# Substitutions in a nanobody designed against thioredoxin

The target is thioredoxin: MSVIEIKTKSDFDTLIKKTPFVAVQAHATWCGPCKAISPMFNKHAASLAIENTYAFARFDTDEVPDLAQEFGIRSIPAFFLFENGEKTSNLSGANPPALKKAVESLSEKAKAEGGKISTNEEF

The starting nanobody, numbered sequentially along its chain: QLQLVESGGGLVQAGGSMRLSCAASGSSFSTYGGWHRQAPGKQRELVAAILIDITYYDDSVKGRFTISRDNTKNTVYLQMNSLKVEDTAVYYCARAPYENAYYEYWGQGTQVTVSS

Predicted complex (target, then binder):
Amino acid sequence: MSVIEIKTKSDFDTLIKKTPFVAVQAHATWCGPCKAISPMFNKHAASLAIENTYAFARFDTDEVPDLAQEFGIRSIPAFFLFENGEKTSNLSGANPPALKKAVESLSEKAKAEGGKISTNEEF
Amino acid sequence: QLQLVESGGGLVQAGGSMRLSCAASGSSFSTYGGWHRQAPGKQRELVAAILIDITYYDDSVKGRFTISRDNTKNTVYLQMNSLKVEDTAVYYCARAPYENAYYEYWGQGTQVTVSS
Repeated sequence: MSVIEIKTKSDFDTLIKKTPFVAVQAHATWCGPCKAISPMFNKHAASLAIENTYAFARFDTDEVPDLAQEFGIRSIPAFFLFENGEKTSNLSGANPPALKKAVESLSEKAKAEGGKISTNEEF
Repeated sequence: QLQLVESGGGLVQAGGSMRLSCAASGSSFSTYGGWHRQAPGKQRELVAAILIDITYYDDSVKGRFTISRDNTKNTVYLQMNSLKVEDTAVYYCARAPYENAYYEYWGQGTQVTVSS
């Protein structure tokens, strides 16, 4: 699965409504640390994303300034983790061990959600 | 505050090689280093970056330039091979603290001139 490029705030709102778990990178083209950590975020998306369950997304703070303002971004790169449409954690700066731990922890929750087939399913 | 010393620039013939160094001193630990360049009349552009052992290269330098770091010297290097006249620019080192990358510190710049 590849990283989804968010082009508008509406695109983001739609994504978190339909996807239980979402990891979001905020970046900009001029940001050296963003360029350095983006390949790692891409690799996590390729290995951890689950269709319809766990999505990885990225947006450019200069291209989508209303979304950047909504997130209260004061520095980039920044990463935001969403569970069922709600932000549950965030990370600031280019910190590979912290990013890995965060996206893998969310992956375990996403797998556990998919594994609830035999119990407590309700509509 | 992070203090940076850039070295290694100068004049080189096309096809030649050159190594730039960016030593950091001060109280801040840094695992991020980036090399940017600015040619006359052009905007500054990121050439290469390293974060711990993760590397990024601009397409114009892939296969010719190698970024590396030495933690014991708190130094980031840019090895430039197969130099072209188009590589002529002032090269700037950028370093950032491990835990807070929005405080990039910049060197004064070193001139690299590639003659044909």

All structures and binding outcomes here are computed predictions rather than measurements.

## Step 1: Y32G

The Y32G form of the binder is predicted to grip the target far less tightly than its parent, the starting design. Binder Y32, in CDR1, rests against the helical target residues G32, P33 and A36. Glycine removes the whole side chain, and the variant has no reliable modeled pose. The ring probably supplies an important packing surface, and the parent keeps it.

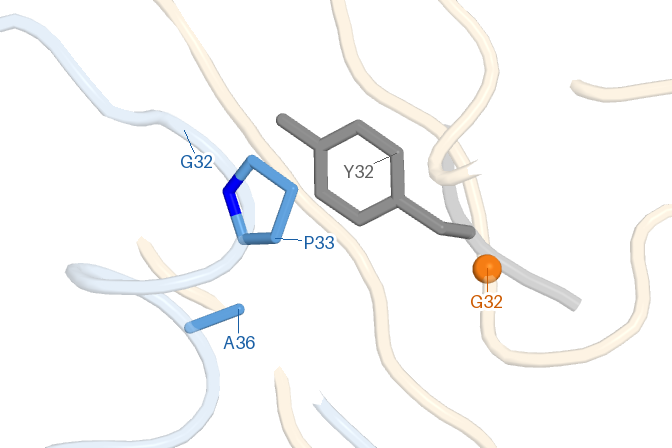
Y32G, with the old side chain in gray, the new residue in orange and target G32, P33 and A36 in blue. These views use one predicted model apiece and draw its polar contacts as dashes; the text counts only contacts that most of the models share.

## Step 2: Y102D

As for Y102D, the binder is expected to bind about as well as before. Binder Y102, in CDR3, lies against S75 in a target loop, and aspartate keeps that contact. The aromatic ring therefore seems dispensable, but a tie leaves the parent unchanged.

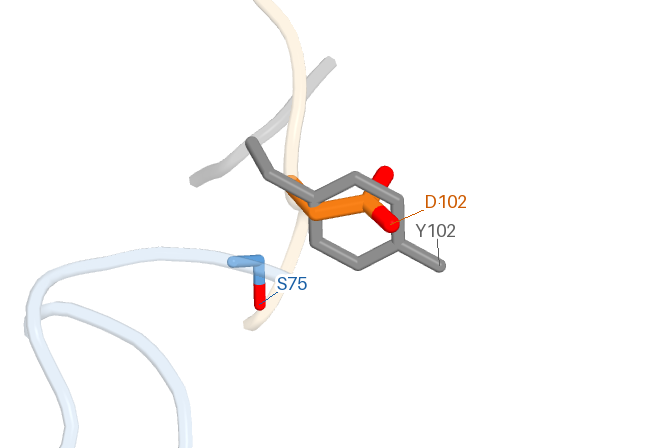
Y102D beside target S75.

## Step 3: Y32W

Judged against the parent, the Y32W variant's predicted hold on the target is far looser. Tyrosine covers target G32, P33 and A36, whereas the tryptophan variant cannot be placed with confidence. Aromatic character alone appears insufficient, perhaps because the larger indole fits poorly against the helix. Tyrosine stays.

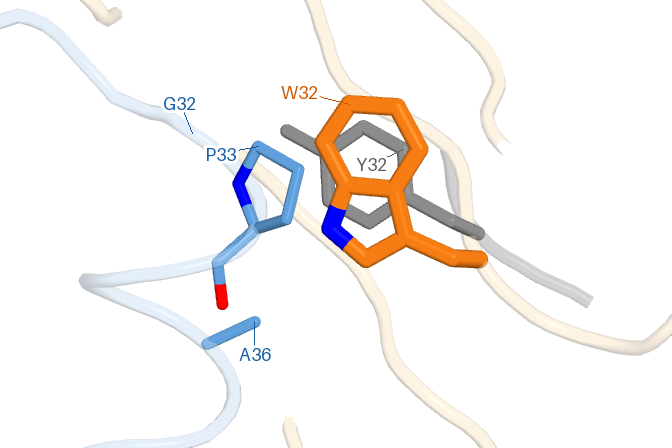
Y32W with target G32, P33 and A36.

## Step 4: Y102N

With Y102N, the modeled complex seems about as tightly bound as the parent's. Asparagine preserves the contact with target S75 and adds hydrogen bonds to both S75 and the strand residue S92. Such bonds may merely replace those the same groups make with water, which would explain the lack of gain. The substitution is not carried forward.

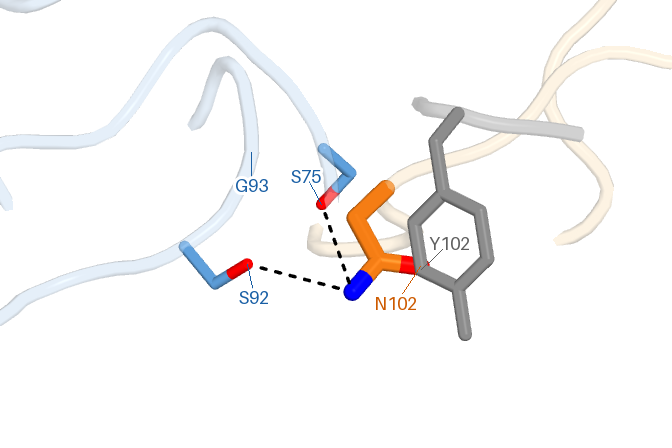
Y102N near target S75, S92 and G93.

## Step 5: L51Y

The binder with L51Y is a far weaker predicted hit than the parent. Binder L51, in CDR2, nestles among target A36, I37, A94 and P96, a hydrophobic patch well matched to leucine. With tyrosine, no trustworthy pose emerges. Its rigid ring and hydroxyl may be hard to accommodate there, and leucine is retained.

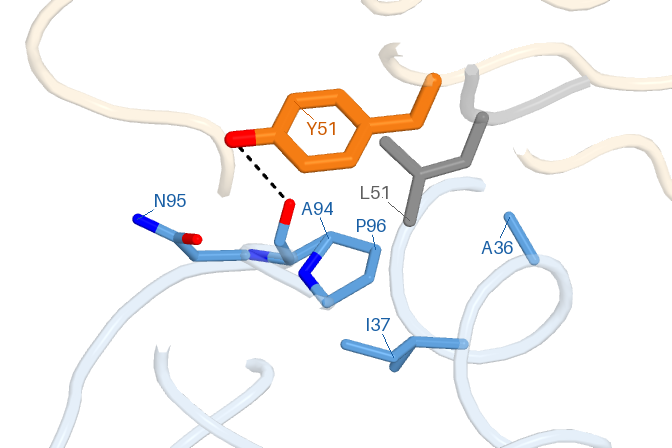
L51Y with target A36, I37, A94, N95 and P96.

## Step 6: L51F, I52M and I54W

What is modeled here is L51F with I52M and I54W, and the combination appears to impair binding severely. In the parent, these CDR2 residues converge on target P96, with binder I54 also reaching target M40. The variant lacks a credible pose. Crowding by the new rings is plausible, but no single substitution can be blamed, and all are dropped.

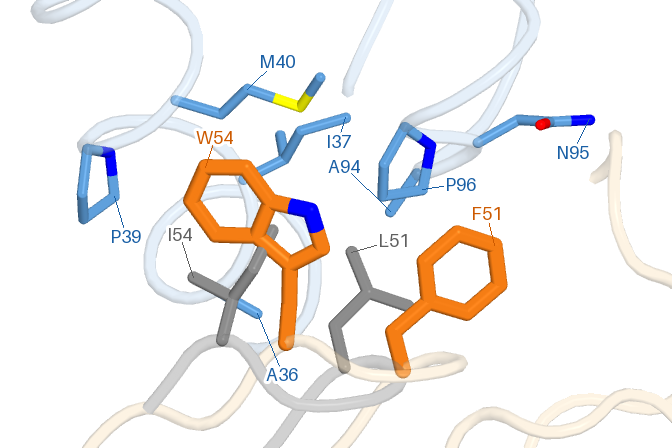
L51F and I54W with target A36, I37, P39, M40, A94, N95 and P96.

## Step 7: E99K

The E99K form is predicted to grip the target less tightly. Binder E99, in CDR3, only grazes target S92, yet reversing its charge leaves the binder's placement uncertain. So slight a contact does not explain the loss. Glutamate remains.

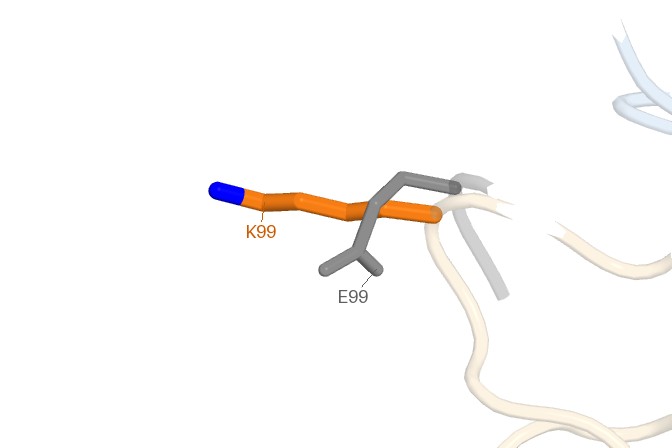
E99K, with no target residue near enough to be drawn.

## Step 8: Y56Q, Y98L and Y102N

As for Y56Q, Y98L and Y102N together, the binder ends up with far worse predicted binding. In the parent, Y56 of CDR2 leans on target K35, Y98 of CDR3 touches and hydrogen-bonds to target N95, and Y102 meets target S75. The variant yields no dependable pose and is set aside. Because Y102N alone is roughly neutral, suspicion falls on the other substitutions or on the combination.

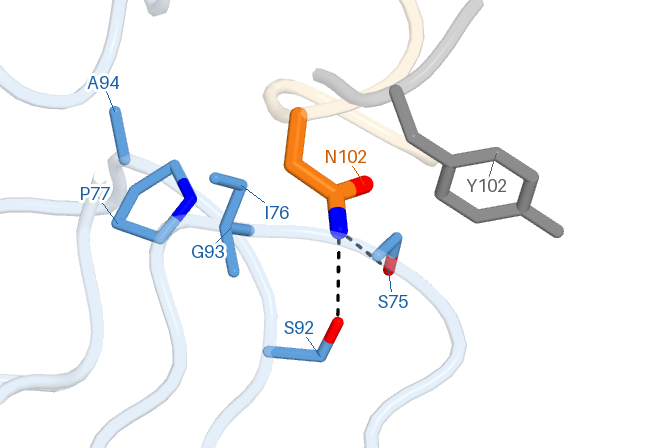
Y102N with target S75, I76, P77, S92, G93 and A94.

## Step 9: Y56D

Relative to the parent, the Y56D variant's computed hold is much looser. Aspartate might in principle pair with target K35, but this variant cannot be positioned reliably. A tyrosine ring can lie along lysine's hydrocarbon chain, and a short, charged side chain probably cannot replace that packing. The parent keeps Y56.

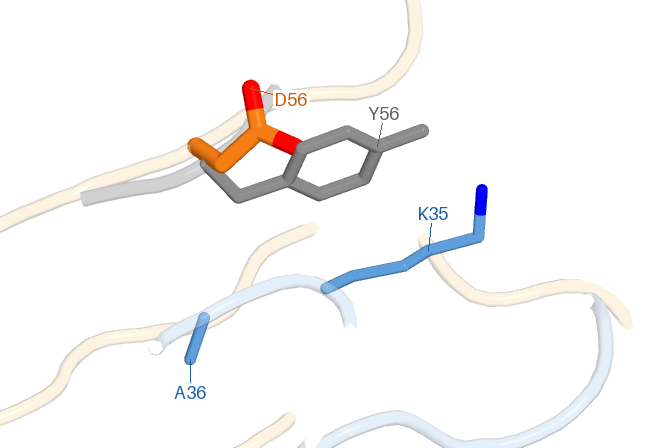
Y56D beside target K35 and A36.

## Step 10: Y102A

With Y102A, the modeled complex seems more tightly bound. Where tyrosine presses against target S75, alanine only brushes target S75, I76, S92 and G93. These lighter contacts do not themselves explain the gain, although CDR3 may settle more comfortably with alanine. This variant becomes the parent.

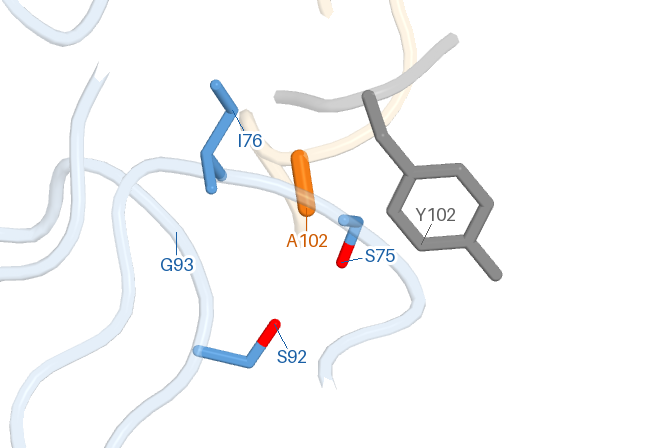
Y102A with target S75, I76, S92 and G93.

## Step 11: S30T, T31I and I54Q

The binder with S30T, T31I and I54Q is a stronger predicted hit than the parent. In CDR1, position 30 makes no lasting target contact as either serine or threonine. Neither does T31, but I31 reaches target N95 and P96. In CDR2, this parent's I54 only skims target A36 and P96, whereas Q54 settles against the helical target residues P39 and M40. Elsewhere, binder L51 gains contact with target M40, and binder A102 now rests on target S92.

Isoleucine's nonpolar surface and glutamine's reach could both help, but this step cannot separate them. All three substitutions pass into the new parent.

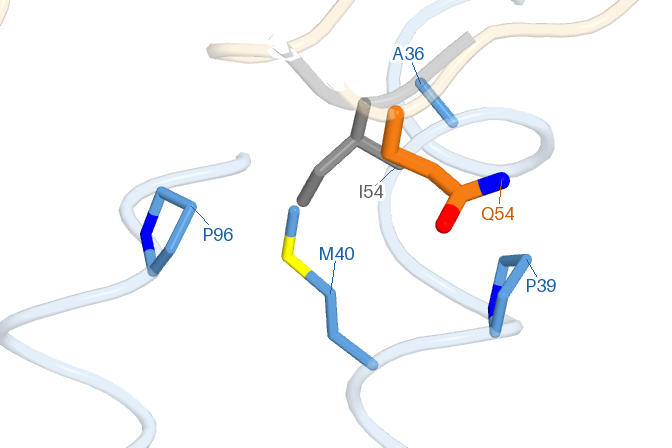
I54Q with target A36, P39, M40 and P96.

## Step 12: I31N

The substitution modeled here is I31N, and it appears to impair binding greatly. Binder I31 lies against target N95 and P96, while the similarly sized but polar asparagine makes no persistent contact. This isolates position 31 and suggests that hydrophobic packing against the proline ring matters. Isoleucine stays.

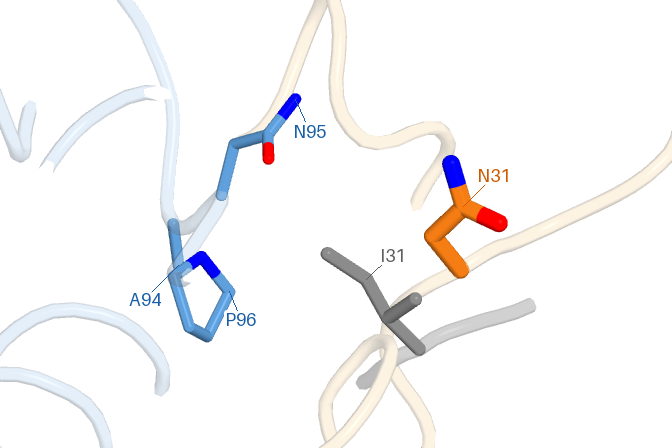
I31N near target A94, N95 and P96.

## Step 13: Y32M

The Y32M form is expected to grip the target much less tightly. The parent's tyrosine still covers target G32, P33 and A36, and the methionine variant has no convincing pose. Since glycine, tryptophan and flexible methionine all fare badly, the site seems to favor tyrosine's particular size and flat shape. The parent is unchanged.

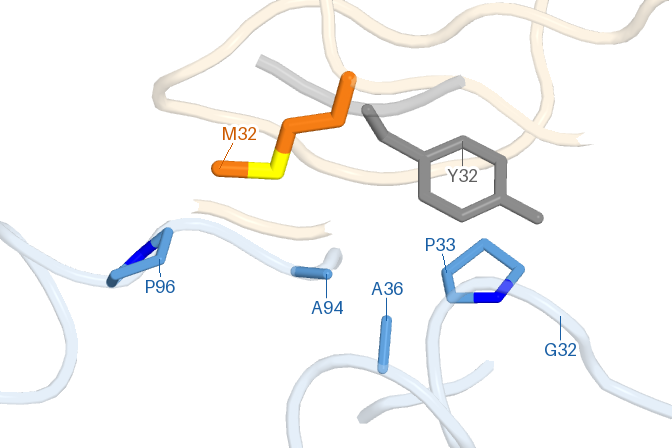
Y32M laid onto the parent's pose, with target G32, P33, A36, A94 and P96.

## Step 14: Y98L

As for Y98L, the binder ends up binding better in the prediction. In the current parent, binder Y98 rests on target P97, whereas leucine makes only glancing contact with target N95. The contacts do not account for the improvement, but the variant becomes the parent. The same substitution belongs to the losing set in step 8, on a different parent, so a group's result need not apply to each member.

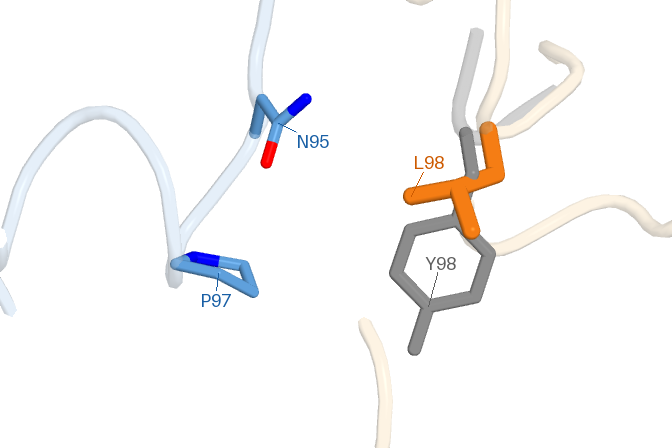
Y98L beside target N95 and P97.

## Step 15: A101I

Judged against the parent, the A101I variant's predicted hold is looser. Binder A101, in CDR3, sits against target loop residue G93, and isoleucine extends that contact to target A94. Touching more of the target is no guarantee of benefit: the branched side chain may hinder close approach to the loop's backbone. Alanine is retained.

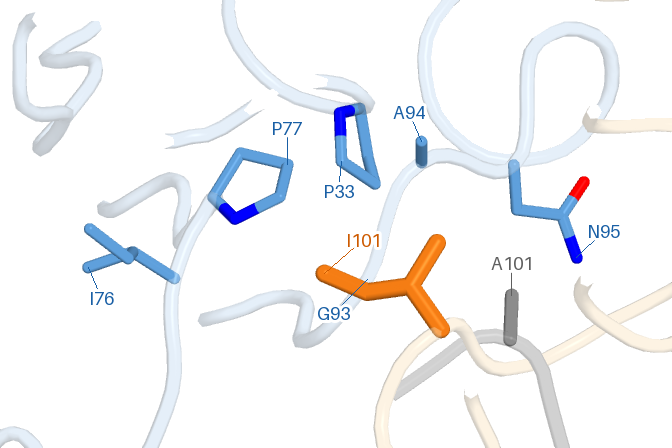
A101I with target P33, I76, P77, G93, A94 and N95.

## Step 16: L51I

With L51I, the modeled complex seems far more loosely bound. Isoleucine keeps leucine's contacts with target A36, A94 and P96 but loses I37 and M40, while binder Y32 picks up target A36. The two side chains are isomers, which points to shape as the cause: branching nearer the backbone apparently leaves part of the hydrophobic patch unfilled. Leucine stays.

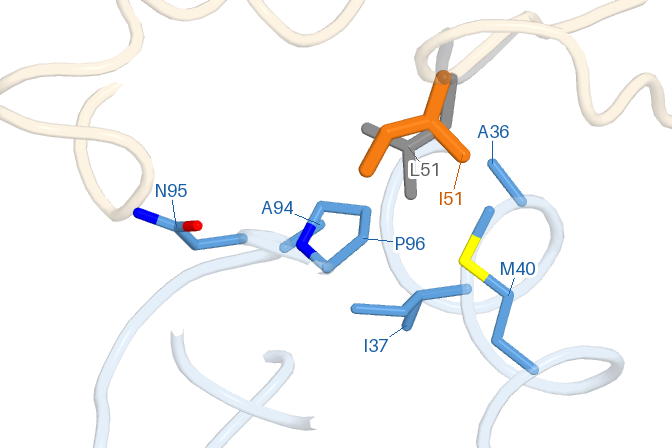
L51I with target A36, I37, M40, A94, N95 and P96.

## Step 17: I31T, I52E and Q54V

The binder with I31T, I52E and Q54V is a much weaker predicted hit than the parent. Binder position 31 loses target P96 and finds no stable partner. E52 keeps isoleucine's contact with target P96 and adds M40, while V54 meets target P39 and M40 as glutamine does. Binder Y32 again picks up target A36.

The lost packing at position 31 echoes I31N, and a carboxylate against nonpolar residues is probably costly, but neither effect is isolated here. The set is not kept.

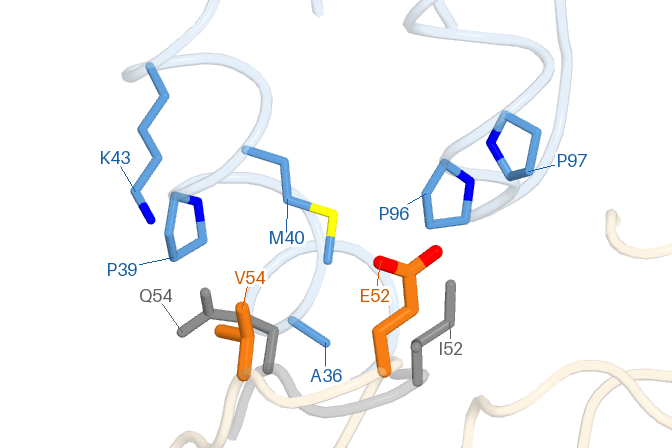
Q54V and I52E with target A36, P39, M40, K43, P96 and P97.

## Step 18: A102Q

What is modeled in this case is A102Q, and it appears to leave binding essentially unaffected. Glutamine rests on target S92 as alanine does, and binder L98 gains a backbone hydrogen bond to target N95. Position 102 thus seems not to require a tiny side chain. With no clear gain, the parent keeps alanine.

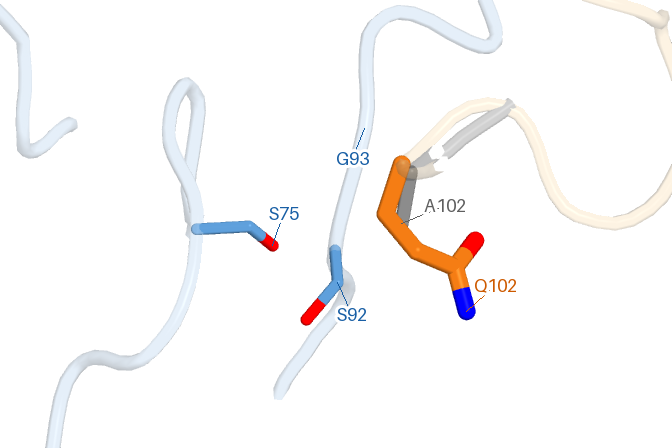
A102Q near target S75, S92 and G93.

## Step 19: L51W

The L51W form is predicted to grip the target far less tightly. Leucine fits among target A36, I37, M40, A94 and P96, whereas tryptophan leaves the complex without a reliable pose. As with tyrosine, the ring is probably too bulky for the space, and the parent stands.

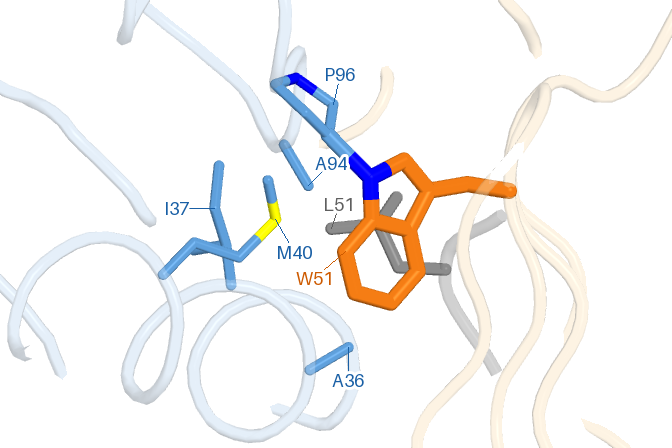
L51W with target A36, I37, M40, A94 and P96.

## What the predictions favor

The best design in this ranked series comes from step 14. It carries S30T, T31I, I54Q, Y98L and Y102A, has a confidently modeled interface, and is predicted to bind far better than the start.

Its sequence is: QLQLVESGGGLVQAGGSMRLSCAASGSSFTIYGGWHRQAPGKQRELVAAILIDQTYYDDSVKGRFTISRDNTKNTVYLQMNSLKVEDTAVYYCARAPLENAAYEYWGQGTQVTVSS

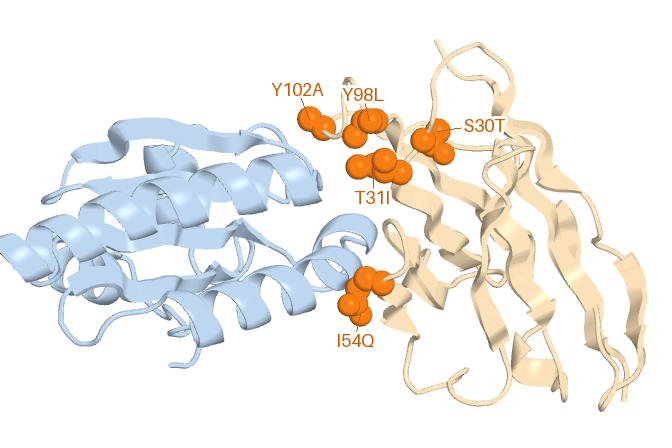
The final complex, with the target in pale blue, the binder in pale orange and side chains that differ from the start as orange spheres.

The predictions favor closely fitted packing against the target's helical residues from G32 to M40 and against P96. Binder position 51 does best with leucine, which spans target A36, I37, M40, A94 and P96. Tyrosine is preferred at binder position 32, against target G32 and P33, and at 56, against target K35. Hydrophobic isoleucine suits binder position 31, beside target P96.

Binder I52 on target P96 and binder Q54 on target P39 and M40 extend this surface, although neither is varied alone. Binder L46, A49 and E104 also make contact but are untested.

In CDR3, the predictions favor leucine over tyrosine at 98, glutamate over lysine at 99, and alanine over isoleucine at 101. Position 102 is tolerant, with alanine and glutamine comparable, and added hydrogen bonds bring no evident advantage.

The changes predicted to be worth avoiding in the binder are aromatic bulk or altered branching at 51, glycine, tryptophan or methionine at 32, a polar residue at 31, aspartate at 56, charge reversal at 99 and branched bulk at 101.